Student: The target is YhcF, a GntR-family DNA-binding transcriptional regulator from Actinomycetes. Its sequence, possibly one domain of the protein, is: MSSVSPGTSPPPDLSVDLGSAVPPFEQIRSQVTELIATGALAPGSRLPTVRALAADLGIAVGTVARAYRELESAGFVESRRRHGTTVSGAPPTPTPTEVDEAADQLLTRARAAGLGWEDLLGLLGRRRELLEGPPAPAGPGTGDAPRR

The starting design is an 83-residue minibinder: PPFYFKSREEAIKEIVMMLYILFEENEEIEDKIDKLKEKMLNMELEEVNKIFNKFFIENGFFKPDETHEYNEKEIIKLLKELE

Predicted complex (target, then binder):
């Protein structure tokens, strides 16, 4: 039986690839940033404790704590006595470098999963709908017009 | 050490934030963190930077490798020494 209570978020779906050239703390930082940006971790949501997440991922507590520190320094989360680490009410917009890194990770995973370009575009469209709802009606020639 | 804060207020905030991250749900340790915060408000910038280095840089917290581990018992020991 599910024990999820009202107002409690399930743990975020995070993973770490220890074979990657990207340090594990940076992998965690990037993934949490993306979950915040997509709304999967809503403002005010509480992240797992560093001990709980480290146990789930099978990595050192210090690695998770480093990621949480980077997130707070960038304004994505706040760590306060008795409140734990929570998503900021107005998290910052990711930097262009962070967007590039997310795109690279997506392309790498899509290639490994055997997704072609058309499959990937379809996936992105579906994920966008989850974030925004249906797109606004397109103007004439949106698909053919250069972007401004 | 490579980390150096130019603002005492920022250094204190960083130390306290890191310690709250590490010791969430441990009220006894959180009380010690609050006491340390009050002490640091009466310290000079240079001394606060030395505390940051002792807790985190010398403890290896910010090492670049993927096998980063820190000594939690050493942090608790330092909190007691500064109490």
């Amino acid at each position: 039986m599910s024990s999820v209570s009202p107002g409690t978020s399930p743990p975020p779906d995070l993973s770490v690839d220890l074979g990657s050239a990207v340090p594990p703390f940076e992998q965690i930082r990037s993934q949490v940033t993306e979950l915040i940006a997509t709304g999967a971790l809503a403002p005010g949501s509480r992240l797992p404790t560093v001990r709980a997440l480290a146990a789930d991922l099978g990595i050192a507590v210090g690695t998770v704590a480093r990621a949480y520190r980077e997130l707070e320094s960038a304004g994505f989360v706040e760590s306060r006595r008795r409140h734990g680490t929570t998503v900021s009410g107005a998290p910052p917009t990711p930097t262009p470098t962070e967007v590039d890194e997310a795109a690279d990770q997506l392309l790498t995973r899509a290639r490994a999963a055997g997704l072609g370009w058309e499959d990937l575009l379809g996936l992105l469209g579906r994920r966008r709908e989850l974030l925004e709802g249906p797109p606004a009606p397109a103007g004439p020639g949106t698909g053919d017009a250069p972007r401004r | 050490p490579p980390f150096y804060f130019k603002s005492r207020e920022e250094a204190i905030k960083e130390i306290v934030m890191m310690l709250y991250i590490l010791f969430e749900e441990n009220e006894e340790i959180e009380d010690k963190i609050d006491k340390l915060k009050e002490k640091m408000l009466n310290m000079e910038l240079e001394e606060v930077n030395k505390i940051f280095n002792k807790f985190f840089i010398e403890n290896g917290f910010f090492k670049p490798d993927e096998t980063h581990e820190y000594n939690e018992k050493e942090i608790i020991k330092l909190l007691k020494e500064l109490e």

Where do they meet?

Tutor: The binder's first helix lies against target A65, Y68 and R69. Its second helix brings acidic side chains to target R81 and R82, and a long loop rests on the target from V61 to R66. All structures and binding effects here are computed predictions, not measurements.

Student: Call the best design so far the parent sequence. What do Y20→F and E25→Q do to it?

Tutor: Predicted binding is essentially unchanged, so the parent stays. Without the hydroxyl, binder F20 still lies against target R81 but leaves R80. Neutral Q25 gives up the glutamate's salt bridge to target R46 and only grazes T49, suggesting that this bridge is dispensable.

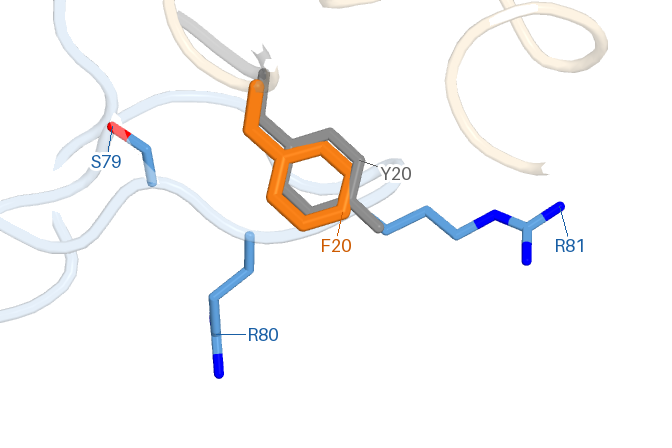
Binder Y20→F beside target S79, R80 and R81, with the old side chain gray, the new one orange and target residues blue. Dashes in these pictures mark polar contacts in a single prediction; the discussion ignores those that don't recur across predictions.

Student: What about M18→R?

Tutor: This variant is predicted to bind more weakly. Both side chains rest against target R69, but arginine puts a positive charge beside another. Repulsion is a likely cause, and new hydrogen bonds from binder E24 apparently do not compensate.

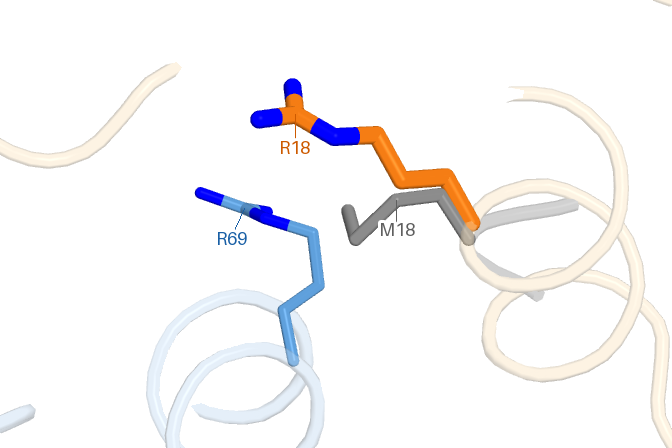
Binder M18→R beside target R69.

Student: And I21→G with E30→K?

Tutor: Predicted binding is reduced. Binder I21 sits among target A65, Y68, R69 and S79, whereas glycine, with no side chain, only brushes V50 and S79. Binder K30 gains a hydrogen bond to the backbone of target R81 but brings like charges together. The emptied pocket is a plausible cause, though either mutation could contribute.

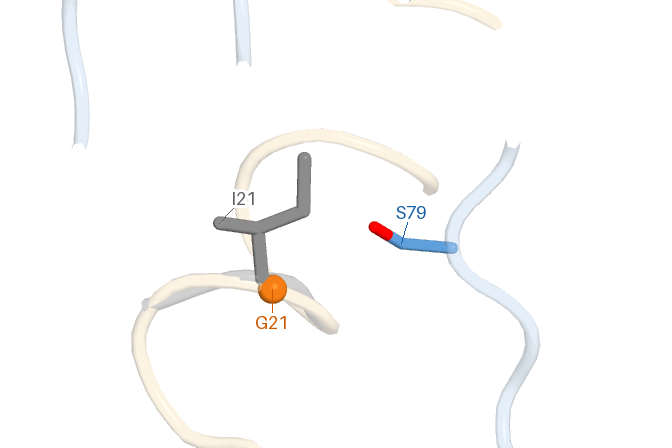
Binder I21→G near target S79, with the old binder laid onto the new pose.

Student: How do M17→I and I21→S fare?

Tutor: The pair is predicted to bind more weakly. In the parent, M17 lies along target R69 and E72, beside the pocket holding I21. Small, polar serine may fill that pocket poorly, but the variant's placement is too uncertain to describe new contacts.

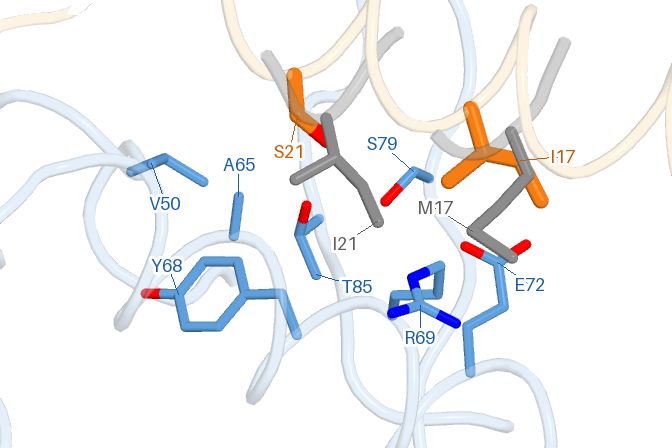
Binder I21→S and M17→I with target A65, Y68, R69, E72 and S79.

Student: What if those positions change by M17→F and I21→Y?

Tutor: Predicted binding is reduced here too. Binder F17 keeps target E72 but loses R69. Y21 reaches target V50 and T85 and hydrogen-bonds to E72, while the binder's loop loses contacts with target G62 and R66. The bulky rings may shift how the binder sits, so local gains can mislead.

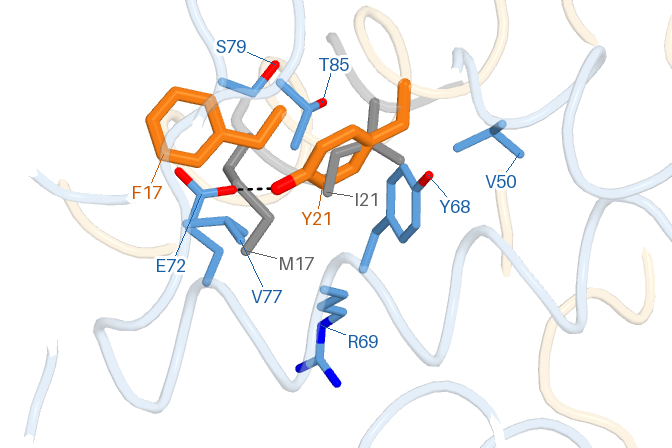
Binder I21→Y and M17→F with target V50, Y68, R69, E72 and T85.

Student: And I21→L alone?

Tutor: Predicted binding stays about the same, and the starting design remains the parent. Leucine keeps target Y68 and R69 and trades A65 and S79 for V50. The pocket seems to accept either branching pattern in an aliphatic side chain of this size.

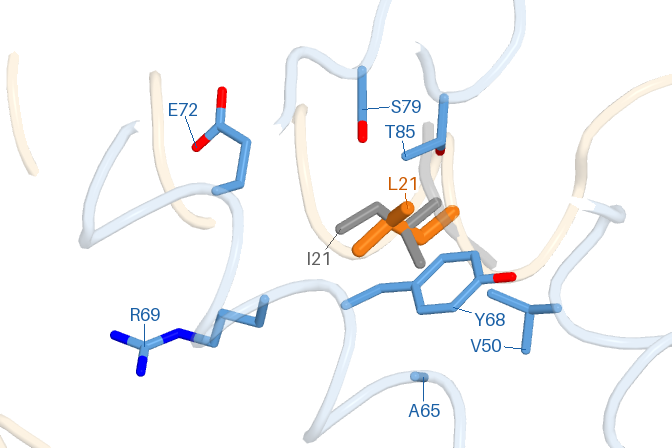
Binder I21→L among target V50, A65, Y68, R69 and S79.

Student: In the binder's long loop, what comes of F61→L and E66→P?

Tutor: Predicted binding is improved, and this becomes the parent sequence. Binder E66 only skims target P23 and T63, while proline nestles against P24 and makes a backbone hydrogen bond to T63. L61 keeps target G62 but gives up A65 and R66. Proline restricts the backbone and may steady the loop, though the two mutations cannot be credited separately.

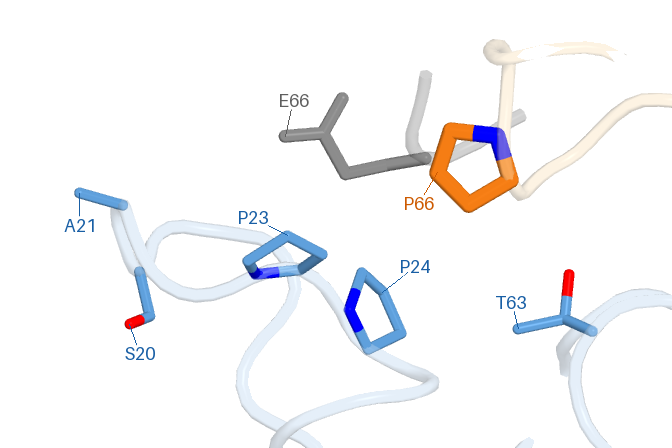
Binder E66→P near target P23, P24 and T63.

Student: From that parent, what about Y20→F with L61→K?

Tutor: This variant is predicted to bind much more weakly. Binder F20 again loses target R80, and K61 leaves target G62 without finding a stable partner. Binder F62 and P66 also lose target R66 and P24, respectively. Since Y20→F is tolerated in the earlier pair, suspicion falls on lysine, a positive charge near an arginine-rich surface.

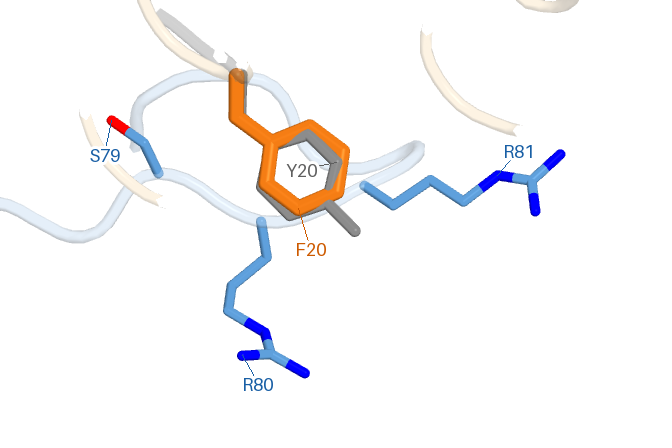
Binder Y20→F alongside target S79, R80 and R81.

Student: And D34→E with L61→Y?

Tutor: Predicted binding is reduced. Binder Y61 covers target G62, A65 and R66, more than leucine does, but the longer E34 merely rests on target R81, where aspartate forms a salt bridge. Losing that bridge may be the cost, although the tyrosine could also contribute.

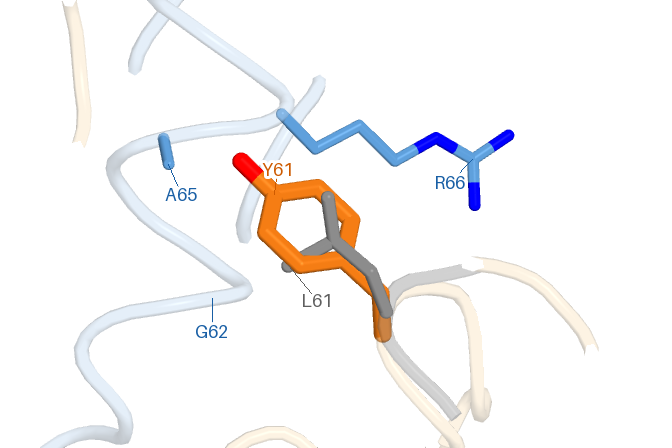
Binder L61→Y with target G62, A65 and R66.

Student: What does F62→Y do by itself?

Tutor: The variant is predicted to bind more tightly, and the mutation is carried forward. The ring stays on target R66 and leaves R69, while binder E69 gains a hydrogen bond to the backbone of target V61. A hydroxyl may suit this polar surface, but the ring's own contacts do not explain the gain.

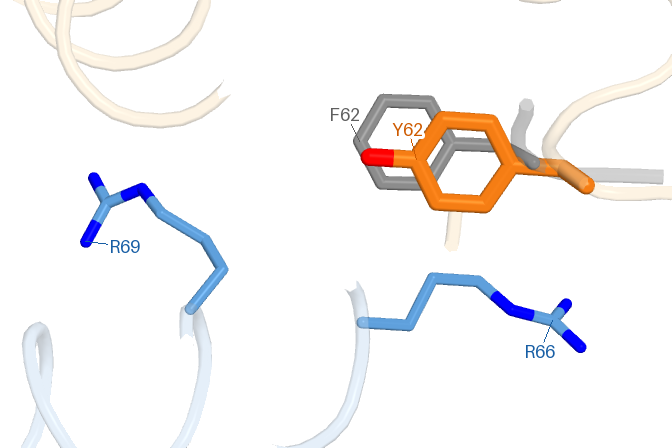
Binder F62→Y beside target R66 and R69.

Student: How about K13→Y and E14→P in the first helix?

Tutor: Predicted binding is sharply reduced. In the parent, K13 hardly reaches target R69, while E14 forms a salt bridge with it. The variant has no reliable modelled position, but proline removes the charge and lacks the backbone NH that a helix uses, so it may disturb both bridge and helix.

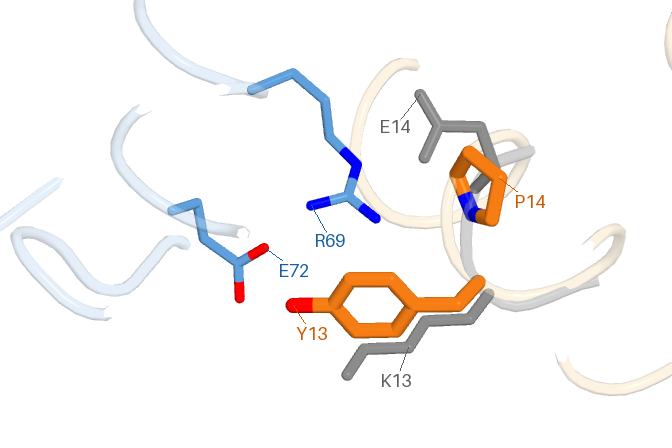
Binder K13→Y and E14→P near target R69 and E72, with the variant laid onto the earlier design's pose.

Student: What happens with I21→L and E24→D?

Tutor: Together they are predicted to weaken binding. Binder L21 trades target A65 for V50. In this parent, E24 touches target T49 and G84 and hydrogen-bonds to the V50 backbone, whereas the shorter aspartate keeps only T49. With leucine neutral earlier, lost reach is the likelier explanation.

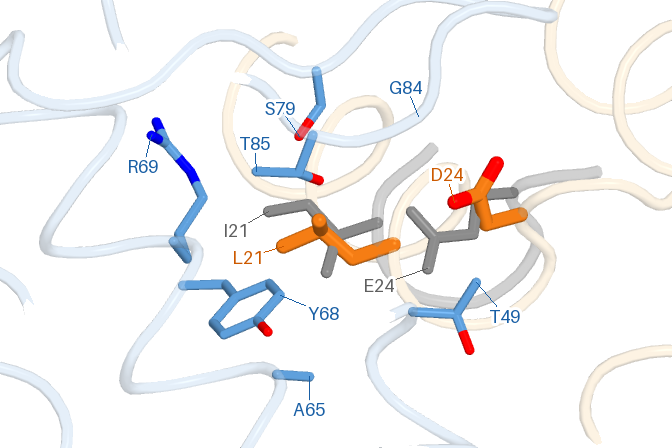
Binder I21→L and E24→D with target T49, A65, Y68, R69 and G84.

Student: And I21→L with E30→K?

Tutor: Predicted binding is improved, so both join the parent sequence. Binder L21 now adds target V50 while keeping A65, Y68 and R69. K30 hydrogen-bonds to the backbone of target R81, where glutamate uses that of R82, and binder E27 gains a salt bridge to R81, perhaps offsetting the like charges. Neither mutation is isolated in this background, so the gain belongs to the pair.

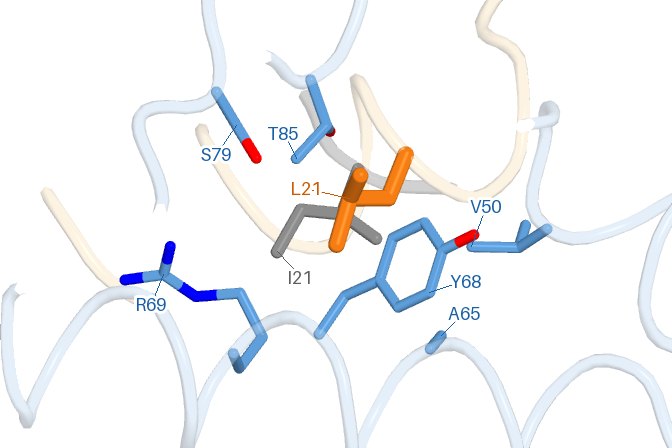
Binder I21→L among target V50, A65, Y68 and R69.

Student: What about the binder's E69→D and E72→Y?

Tutor: That variant is predicted to bind far more weakly. Binder E69 rests on target A60, which aspartate scarcely reaches. In the binder's fourth helix, Y72 lies against target R51 and V61 but cannot replace the glutamate's salt bridge to R51. Both reach and charge pairing may matter at this edge.

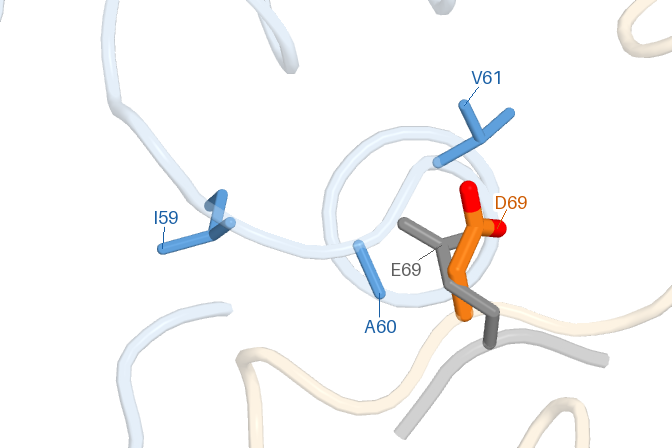
Binder E69→D near target I59, A60 and V61.

Student: How do Y62→L and H68→Y compare with the parent?

Tutor: Predicted binding is greatly reduced. Binder Y62 lies against target R66, but leucine only grazes it, and binder M18 loses R66 as well. Position 68 hardly meets target A60 with either side chain. That points toward losing the ring at 62, since flat aromatic faces pair well with arginine.

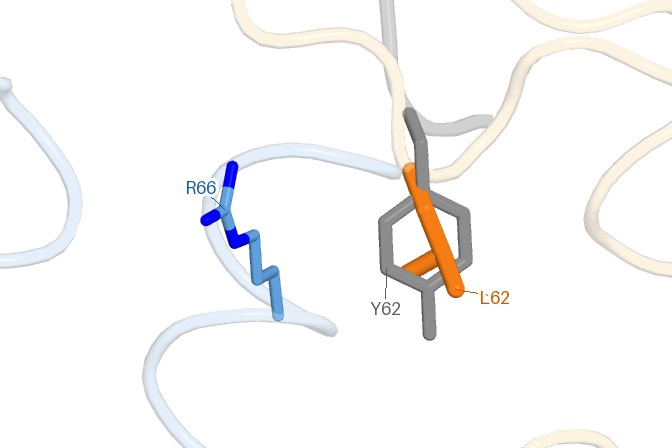
Binder Y62→L beside target R66.

Student: And Y20→W with L22→D?

Tutor: Much weaker binding is predicted. In the parent, Y20 leans on target R81 and the L22 backbone hydrogen-bonds to target R51. Tryptophan might crowd the site, or aspartate might unsettle the helix end, but the variant cannot be placed well enough to tell.

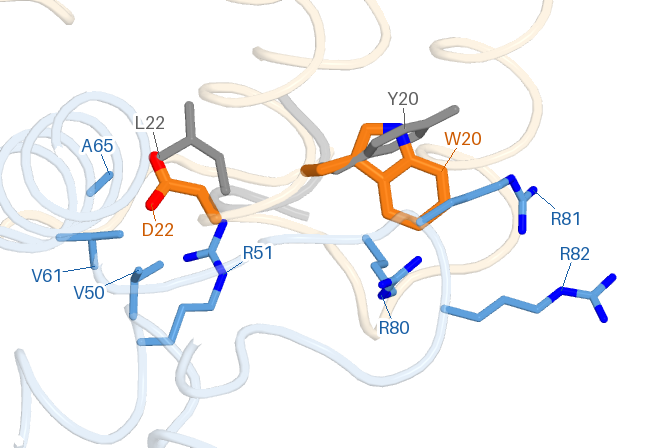
Binder L22→D and Y20→W near target R51, A65 and R81, with the variant laid onto the earlier design's pose.

Student: What follows from E24→D and K63→D?

Tutor: Predicted binding is about unchanged, and neither is kept. Binder D24 loosens its contact with target T49 and G84, while position 63 stays at the fringe of target R66. In this parent E24 already lacks the hydrogen bond to target V50, which may be why shortening it seems tolerable here.

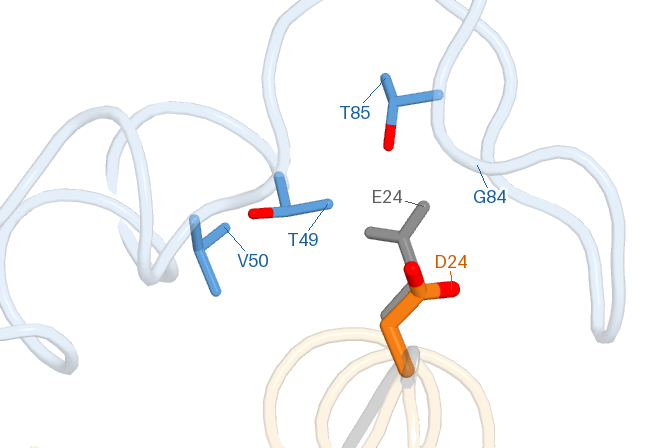
Binder E24→D with target T49, V50, G84 and T85.

Student: What about M17→W and Y62→Q?

Tutor: Predicted binding falls steeply. The parent's M17 lies on target R69 and S79, and its Y62 on target R66. No dependable arrangement emerges for the variant. Removing the ring at 62 again accompanies a large loss, though tryptophan's bulk could also be responsible.

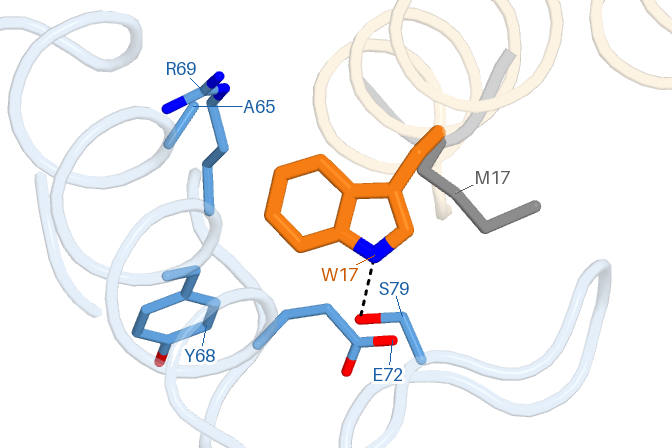
Binder M17→W with target Y68, R69, E72 and S79.

Student: And K30→D with Y70→Q?

Tutor: The variant is predicted to bind more weakly. Binder D30 leaves target R81 for a salt bridge with R82, and binder E27 loses its bridge to R81. Y70 hydrogen-bonds to target R51 and covers V61, whereas glutamine turns to G62. The new polar contacts apparently do not repay those lost.

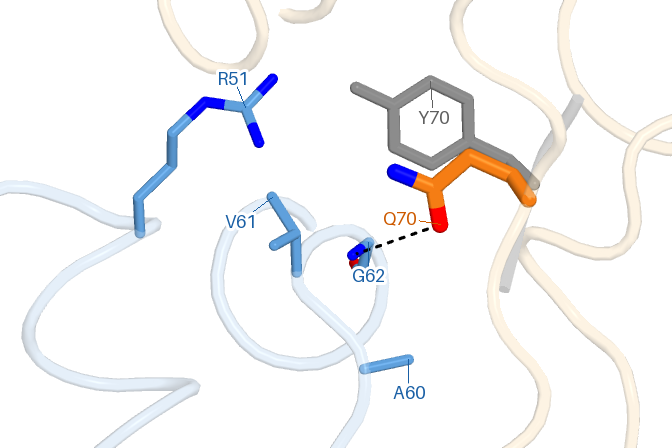
Binder Y70→Q near target R51, A60, V61 and G62.

Student: Which design is best overall?

Tutor: The one carrying I21→L, E30→K, F61→L, F62→Y and E66→P. It is predicted to bind much more tightly than the starting design, with a confidently modelled interface. Its sequence is: PPFYFKSREEAIKEIVMMLYLLFEENEEIKDKIDKLKEKMLNMELEEVNKIFNKFFIENGLYKPDPTHEYNEKEIIKLLKELE

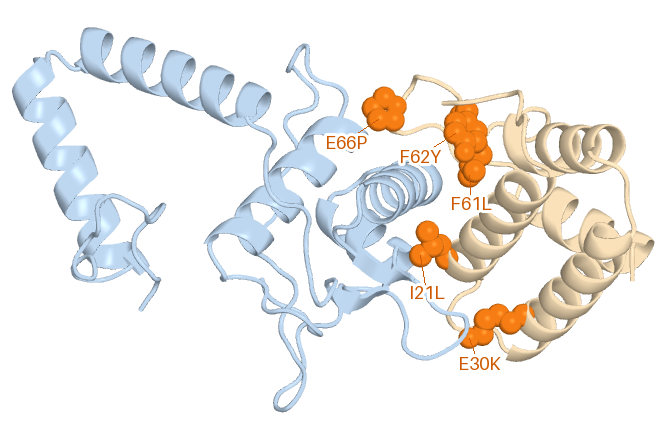
The whole final complex, with the target pale blue, the binder pale orange and side chains that differ from the start as orange spheres.

Student: So what does this target want from a binder?

Tutor: The predictions favor a medium-sized aliphatic residue at binder position 21, among target V50, A65, Y68 and R69, with methionines at 17 and 18 alongside. In the binder's loop they favor leucine at 61, tyrosine at 62 against target R66, proline at 66 against target P24, and tyrosine at 70 by target R51 and V61. Of these, only Y62 shows a predicted gain on its own.

Around that core, they favor acids that reach the target's arginines: binder E14 for R69, binder E27, D31 and D34 for R81, and binder E72 for R51. Lysine fits at binder position 30, where it can bond to the target's backbone.

They disfavor positive charge at binder positions 18 and 61, tiny or aromatic residues at 21, proline at 14, aspartate at 22, and removing the rings at 62 and 70. Most of these warnings come from paired mutations, so the blame on any one position remains an inference.